# Fitting a minibinder to a basic site on an archaeal protein

The target is a dinitrogenase iron-molybdenum cofactor biosynthesis domain-containing protein from a Hadesarchaea archaeon, possibly a single domain of it.

Target sequence: MRRERRRYIVVRFEHGGIVKRVGERSGCEVSVVRELQPDGLVLGCRHTDLPKVREALKELGVEVLGVSGTIRKAVRKFWSGNAGK

Starting minibinder, 67 residues: SEEPYGPDVDRLSIVEINGIYYGRYLLTVIVDGVTYTRIVNVAGESEDDAEDKAFEILDAFEDEILQ

Predicted starting complex, target first:
Amino acid sequence: MRRERRRYIVVRFEHGGIVKRVGERSGCEVSVVRELQPDGLVLGCRHTDLPKVREALKELGVEVLGVSGTIRKAVRKFWSGNAGK
Amino acid sequence: SEEPYGPDVDRLSIVEINGIYYGRYLLTVIVDGVTYTRIVNVAGESEDDAEDKAFEILDAFEDEILQ
């Protein structure tokens, strides 16, 4: 059995509690894997859950900045260039 | 920052024609320190749909390498 593949979603949102709402709406396990200054999060989910989690975030009005297969690339591609940081 | 990290999908281009999104993506997989890349073209009903399909192809690509 191969290791479970994960996806990492960078969102502009201050509070990690959003994962509870995303989990309820999507029916998927979602976690906060990083908190980004000043107002970002990196969320993690199973690779097969990505479409459902993405839709739930859209329905909740949460701005998605990008998705990556690794945490490092997620942060580098979608957060490191933000103004003020 | 110049070193590749994977597994990942990087969008090279995307165009919309009559409601269909045509994306070109660089897929990167790293196994045992070796970097494998592939460029794929994917169509979707939205930018997100096309990207989701590119990630599915990434998974299949990684499976080919791990055999």

The site is rich in positive charge. Target helices supply Arg54, Arg72, Lys73 and Lys77, a loop supplies Arg3 and Arg5, and a strand supplies Arg7. Among them lie the nonpolar Leu50, Pro51 and Val67 and the short stretch from Ser68 to Ile71.

The starting binder meets this surface in two places. Its N-terminal loop and first strand contact the target between Ser68 and Lys77. Its first helix presents acidic side chains to target Arg5, Arg7 and Arg54, with Phe55 in their midst.

All structures and binding effects here are computed rather than measured. Each mutant is made from the best design so far, the incumbent, and compared with it.

## 1. Tyr5→Asn/Pro7→Tyr

With Tyr5→Asn/Pro7→Tyr, predicted binding to the target rises. In the binder's loop, Tyr5 hydrogen-bonds to target Arg72 and rests against Arg72 and Lys73, whereas Asn5 only grazes Arg72. On the first strand, Pro7 makes little contact, but Tyr7 lies against target Gly69 and hydrogen-bonds to Arg5.

Nearby, binder Glu3 gains contacts with target Thr70 and Ile71, and binder Pro4 with target Arg3. Binder Asp8 and Phe55 ease away from target Lys73 and Leu50, respectively. The longer reach of Tyr7 may help, but neither mutation is tested alone. Both are carried forward in the new incumbent.

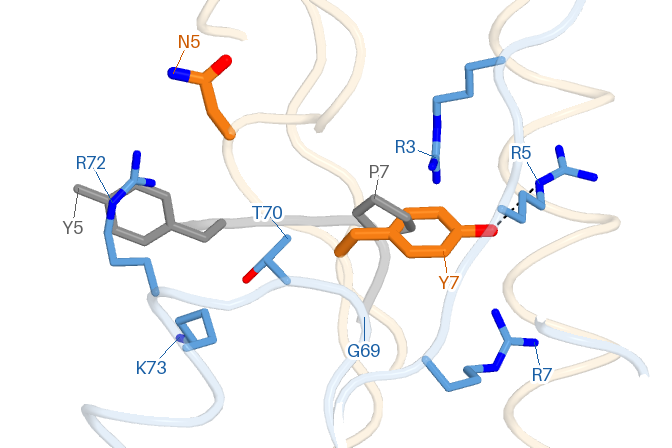
Tyr5→Asn/Pro7→Tyr, with old side chains in gray, new ones in orange and target residues, including Arg5, Gly69 and Arg72, in blue. Only one of the repeated predictions is pictured each time, with dashes for its possible hydrogen bonds; the description keeps to bonds found in a majority of the models.

## 2. Asp10→Ala/Glu51→Asp

The predicted effect of Asp10→Ala/Glu51→Asp is to weaken binding greatly. In the incumbent, strand residue Asp10 forms a salt bridge with target Lys77, and helix residue Glu51 forms one with target Arg54. The mutant removes one carboxylate and draws the other back, and it cannot be placed reliably on the target. Either change could be responsible, and neither is kept.

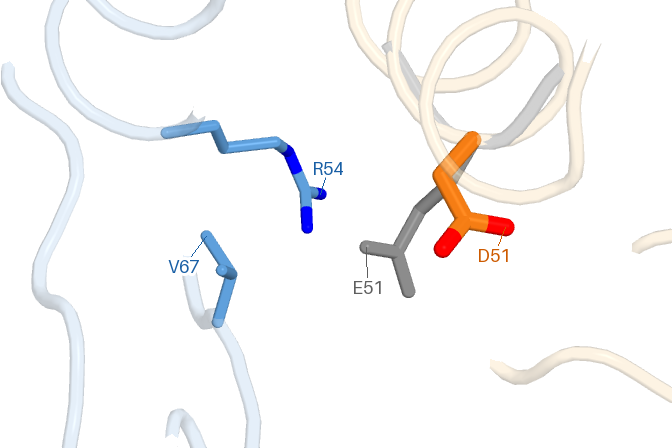
Glu51→Asp near target Arg54 and Val67, with the mutant laid onto the earlier design's pose.

## 3. Leu27→Ile

Leu27→Ile is expected to leave binding about the same. This position on the binder's second strand has no lasting contact with the target with either side chain, which probably explains why exchanging the two isomers matters so little. The incumbent retains Leu27.

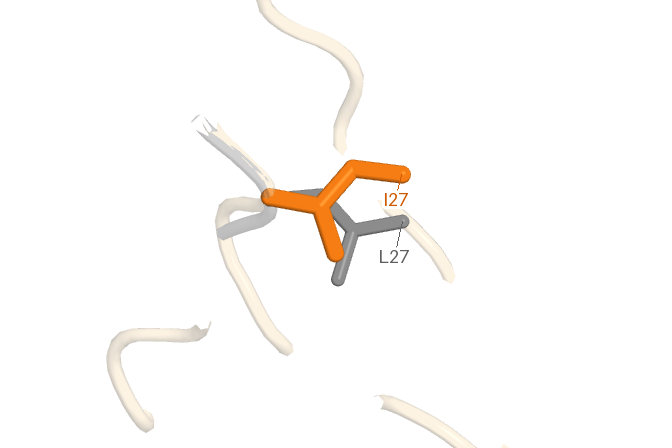
Leu27→Ile, with no target residue near enough to be drawn.

## 4. Glu51→Asp

The modelled interaction between the target and the Glu51→Asp mutant suffers badly. The salt bridge to target Arg54 disappears, and new packing between binder Asp8 and target Lys73 does not compensate. Aspartate has the same charge as glutamate but is one methylene shorter, so reach appears to matter. This mutation alone could account for the decline of mutant 2. Glu51 stays.

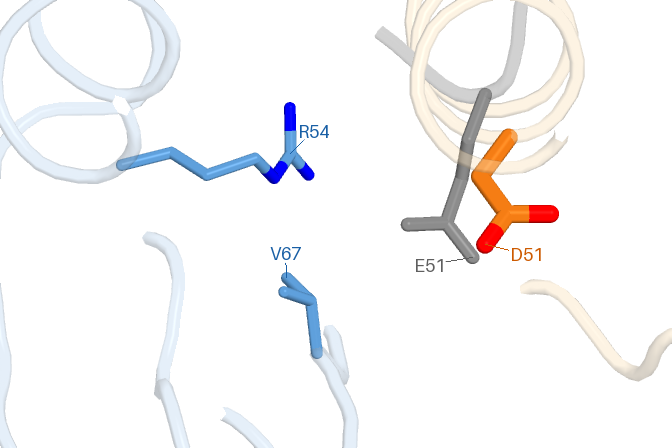
Glu51→Asp with target Arg54 and Val67.

## 5. Asp48→Glu

With Asp48→Glu, computed binding drops. Asp48, on the binder's helix, both lies against target Arg54 and pairs with its charge. Glu48 keeps the contact but loses the salt bridge, and binder Pro4 also parts from target Arg3. The extra methylene probably carries the carboxylate out of position, and the incumbent stands.

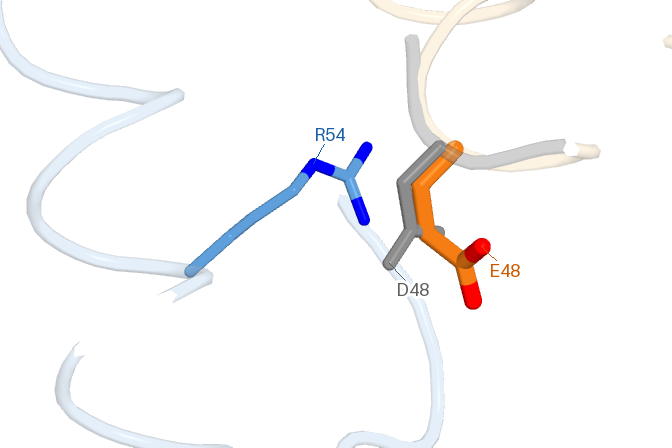
Asp48→Glu beside target Arg54.

## 6. Glu3→Gln/Glu62→Pro

What Glu3→Gln/Glu62→Pro does to predicted binding is weaken it sharply. In the incumbent, Glu3 touches target Thr70 and hydrogen-bonds to the Ile71 backbone, while Glu62 bridges target Arg3 and Arg5. No dependable complex emerges for the mutant. Both charges are gone, and proline may also disturb the helix, but these effects cannot be separated. The pair is discarded.

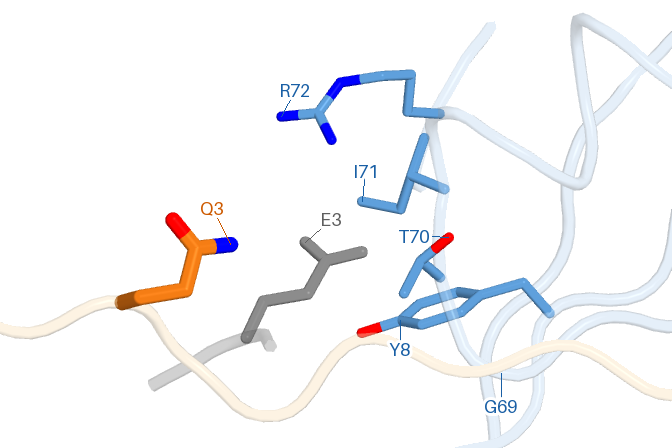
Glu3→Gln near target Thr70, Ile71 and Arg72, with the mutant laid onto the earlier design's pose.

## 7. Glu51→Ser

The expectation is that Glu51→Ser weakens binding. Serine is short and uncharged, and the salt bridge to target Arg54 is again lost while binder Asp8 settles against target Lys73. This supports the need for a long acidic side chain, although the contacts do not explain why serine costs less than aspartate. The incumbent is unchanged.

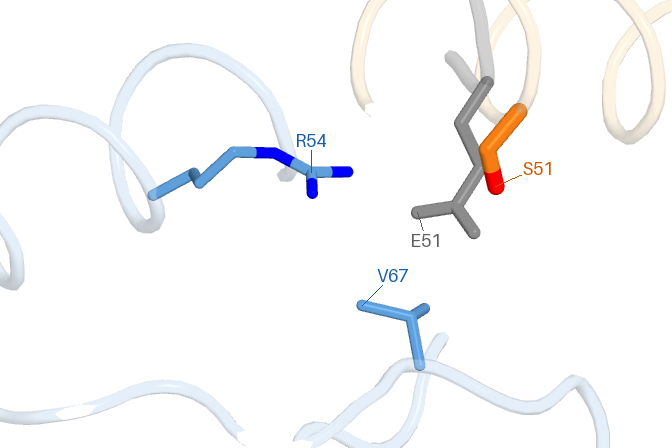
Glu51→Ser with target Arg54 and Val67.

## 8. Asp63→Ser

The computed interaction with the Asp63→Ser mutant suffers severely. Asp63, late in the binder's helix, forms a salt bridge with target Arg5, and with serine there the binder's placement becomes uncertain. Binder Asp59 and Glu62 engage the same arginine, yet they apparently cannot make up for the missing charge. Asp63 is retained.

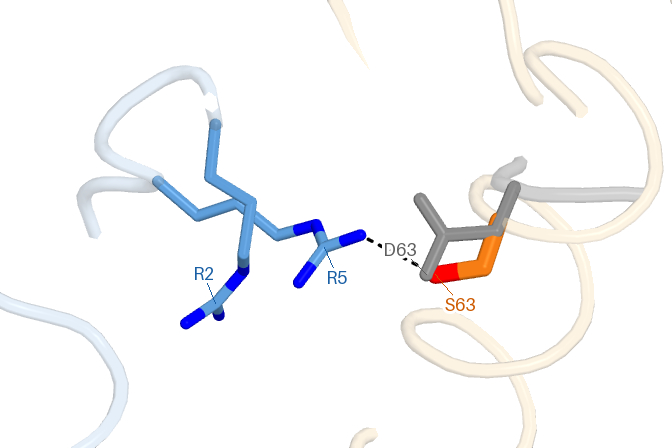
Asp63→Ser with target Arg2 and Arg5.

## 9. Glu62→Gln

With Glu62→Gln, predicted binding falls steeply. Glutamine nearly matches glutamate in shape but cannot form its salt bridges to target Arg3 and Arg5, and no reliable bound arrangement is found. The comparison points to charge as the requirement at this position and offers a sufficient explanation for mutant 6. Glu62 stays.

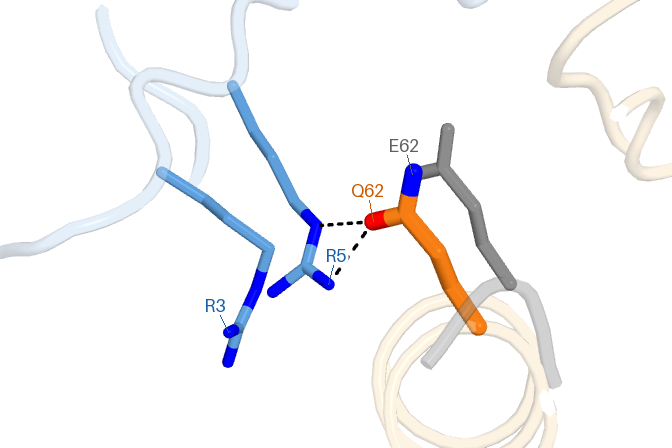
Glu62→Gln with target Arg3 and Arg5.

## 10. Pro4→Arg/Asp10→Glu

The modelled effect of Pro4→Arg/Asp10→Glu is much weaker binding. The incumbent's Pro4 rests against target Arg3, and its Asp10 pairs with target Lys77. An arginine facing Arg3 could be repelled, and a longer acid could miss Lys77. The mutant yields no trustworthy complex in which to check either idea, and both mutations are dropped.

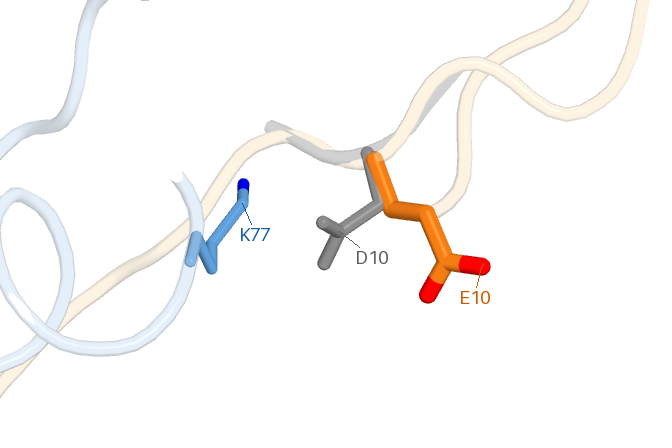
Asp10→Glu near target Lys77, with the mutant laid onto the earlier design's pose.

## 11. Glu51→Ala

Glu51→Ala is expected to weaken binding greatly. A methyl group cannot replace the salt bridge to target Arg54, and the binder no longer has a well-defined place on the target. Since alanine favors helices, the lost interaction is a likelier cause than damage to the helix. The incumbent keeps glutamate.

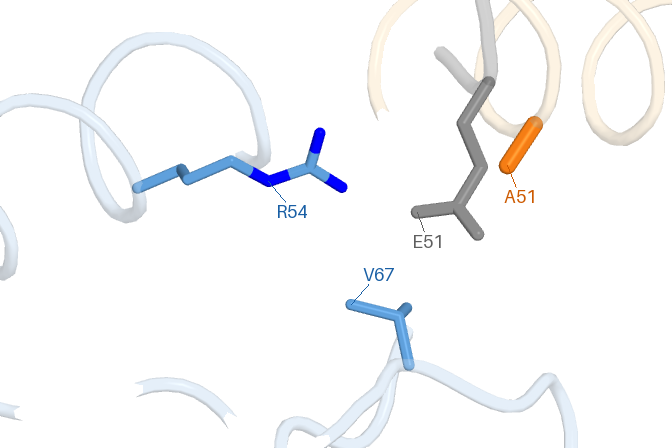
Glu51→Ala with target Arg54 and Val67.

## 12. Glu2→Tyr/Asp8→Thr

The predicted interaction between the target and the Glu2→Tyr/Asp8→Thr mutant suffers heavily. Binder Glu2 has no stable partner, whereas Asp8 sits against target Ser68, hydrogen-bonds to it and forms a salt bridge with Lys77. That makes the loss of Asp8 the likelier cause, but the mutations are not separated and the mutant's position is unresolved. Neither is adopted.

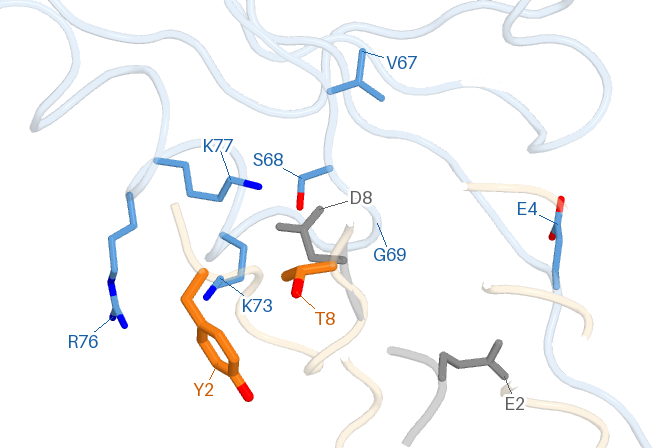
Glu2→Tyr/Asp8→Thr with target residues including Ser68, Lys73 and Lys77, the mutant laid onto the earlier design's pose.

## 13. Glu56→Lys/Glu62→Tyr

With Glu56→Lys/Glu62→Tyr, computed binding drops sharply. Binder Glu56 only brushes target Arg7, but lysine would bring positive charge toward it, while Tyr62 gives up the salt bridges to target Arg3 and Arg5. No convincing complex results. Because neutralizing position 62 is already very costly in mutant 9, little can be concluded about Lys56. The incumbent stands.

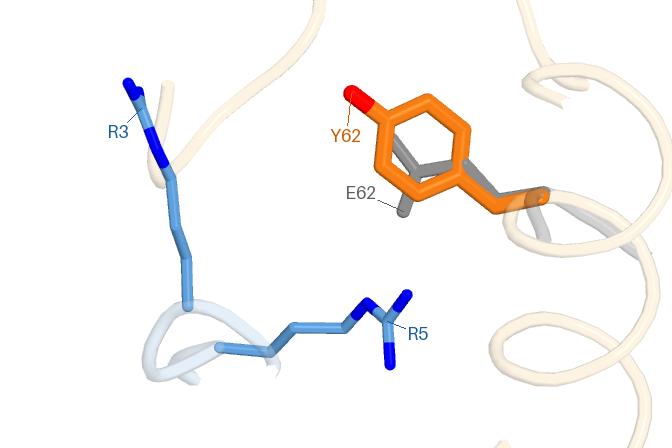
Glu62→Tyr with target Arg3 and Arg5.

## 14. Phe55→Trp

What Phe55→Trp does to modelled binding is weaken it severely. Phe55 projects from the binder's helix against target Arg7, Val67 and Ser68, and its backbone hydrogen-bonds to Arg7. The tryptophan mutant cannot be positioned with confidence. The larger indole plausibly overfills this space and holds the neighboring acids away from their partners. Phe55 is kept.

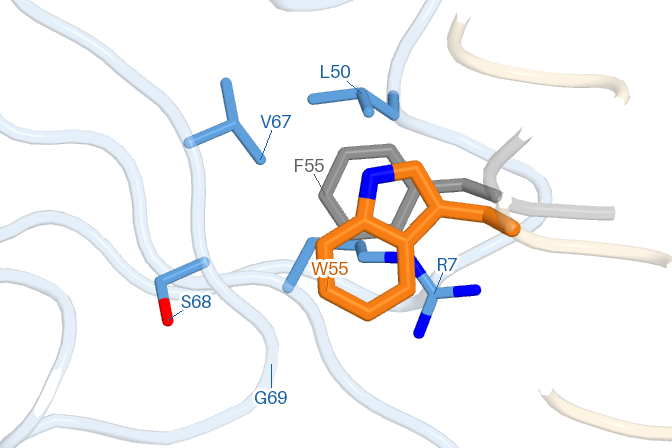
Phe55→Trp among target Arg7, Leu50, Val67, Ser68 and Gly69.

## 15. Asp48→Leu

The expectation is that Asp48→Leu weakens binding greatly. Leucine still lies against target Arg54 but cannot pair with its charge, and binder Glu51 loses its own bridge to that arginine. Added packing between binder Asp8 and target Lys73 does not offset this. Losing both bridges may explain why leucine fares worse than glutamate here. Asp48 stays.

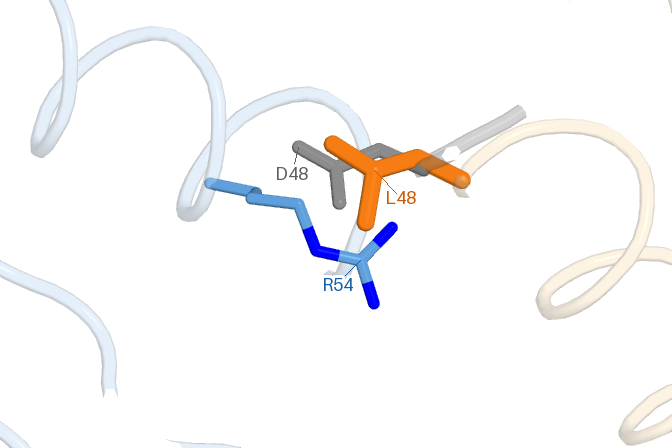
Asp48→Leu beside target Arg54.

## 16. Glu3→Met

The computed interaction with the Glu3→Met mutant suffers badly. Binder Glu3 lies along target Thr70 and accepts a hydrogen bond from the Ile71 backbone, whereas Met3 finds no lasting contact. The carboxylate may help hold the binder's loop against this basic surface, and the incumbent retains it.

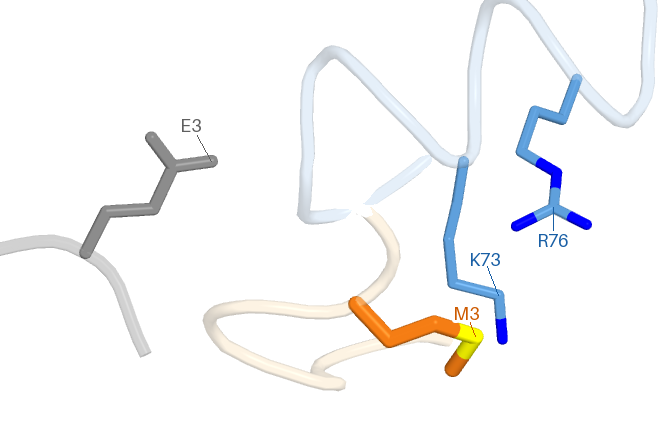
Glu3→Met with target Lys73 and Arg76, the old binder laid onto the new pose.

## 17. Glu56→Ile

With Glu56→Ile, predicted binding rises. Both side chains at this helix position make only glancing contact with target Arg7, and the mutant loses the hydrogen bond between binder Glu3 and target Ile71. The contacts therefore do not explain the gain. Ile56 is carried forward in the new incumbent.

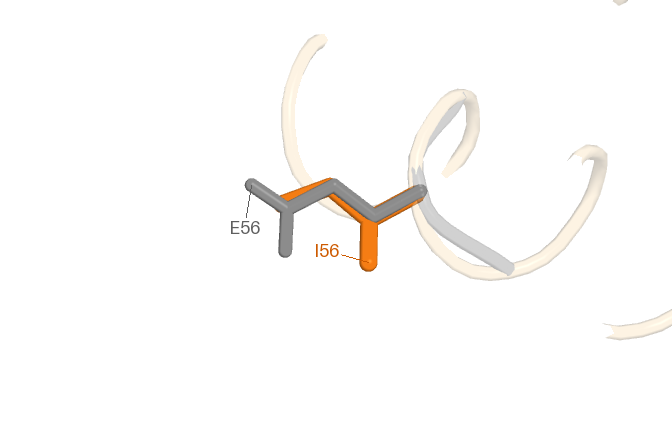
Glu56→Ile, with no target residue near enough to be drawn.

## 18. Asp52→Asn

The predicted effect of Asp52→Asn is to strengthen binding. Asp52, on the binder's helix, lies against target Arg54 and forms a salt bridge with it. Asn52 instead hydrogen-bonds to Arg54 and rests against target Pro51, while elsewhere a bridge between binder Asp10 and target Lys73 is lost. With binder Asp48 and Glu51 already pairing with Arg54, a neutral amide may preserve a polar contact while easing repulsion among the acids. This mutant becomes the incumbent.

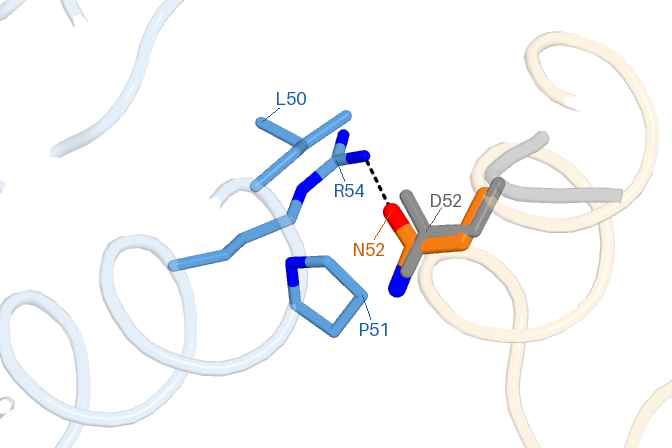
Asp52→Asn with target Leu50, Pro51 and Arg54.

## The resulting design

The best design overall is mutant 18, which carries Tyr5→Asn/Pro7→Tyr/Asp52→Asn/Glu56→Ile. Its predicted binding is far better than that of the starting design. The interface is modelled with confidence and again includes the hydrogen bond from binder Glu3 to the backbone of target Ile71.

Final sequence: SEEPNGYDVDRLSIVEINGIYYGRYLLTVIVDGVTYTRIVNVAGESEDDAENKAFIILDAFEDEILQ

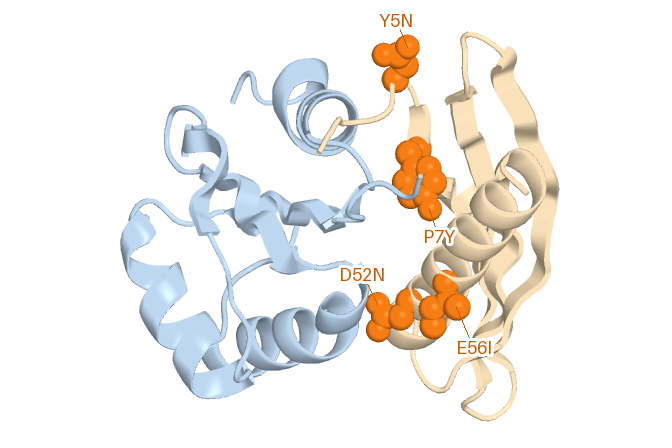
The final complex, with the target in pale blue, the binder in pale orange and side chains that differ from the start as orange spheres.

## What this target wants from a binder

The predictions favor carboxylates of the appropriate length opposite the target's arginines. Target Arg54 is best served by a short acid at binder position 48, a long one at 51 and a neutral asparagine at 52. Farther along the helix, binder Asp59, Glu62 and Asp63 surround target Arg5, with Asp59 also reaching Arg7 and Glu62 reaching Arg3. Between these clusters, binder Phe55 fits against target Arg7, Leu50, Val67 and Ser68. Beside it, isoleucine is preferred to glutamate at 56 for reasons that remain unclear.

Near the binder's N terminus, the favored arrangement has Glu3 at target Thr70 and Ile71, Asp8 at Ser68, and both Asp8 and Asp10 at Lys77. Binder Tyr7, introduced together with Asn5, meets target Arg3, Arg5 and Gly69. Of these binder positions, only 3 is tested alone.

The predictions argue against removing the charge at binder positions 3, 48, 51, 62 or 63, exchanging aspartate and glutamate at 48 or 51, and enlarging Phe55 to tryptophan. Because removing the acids at 52 and 56 helps, the placement of negative charge appears to matter more than its total.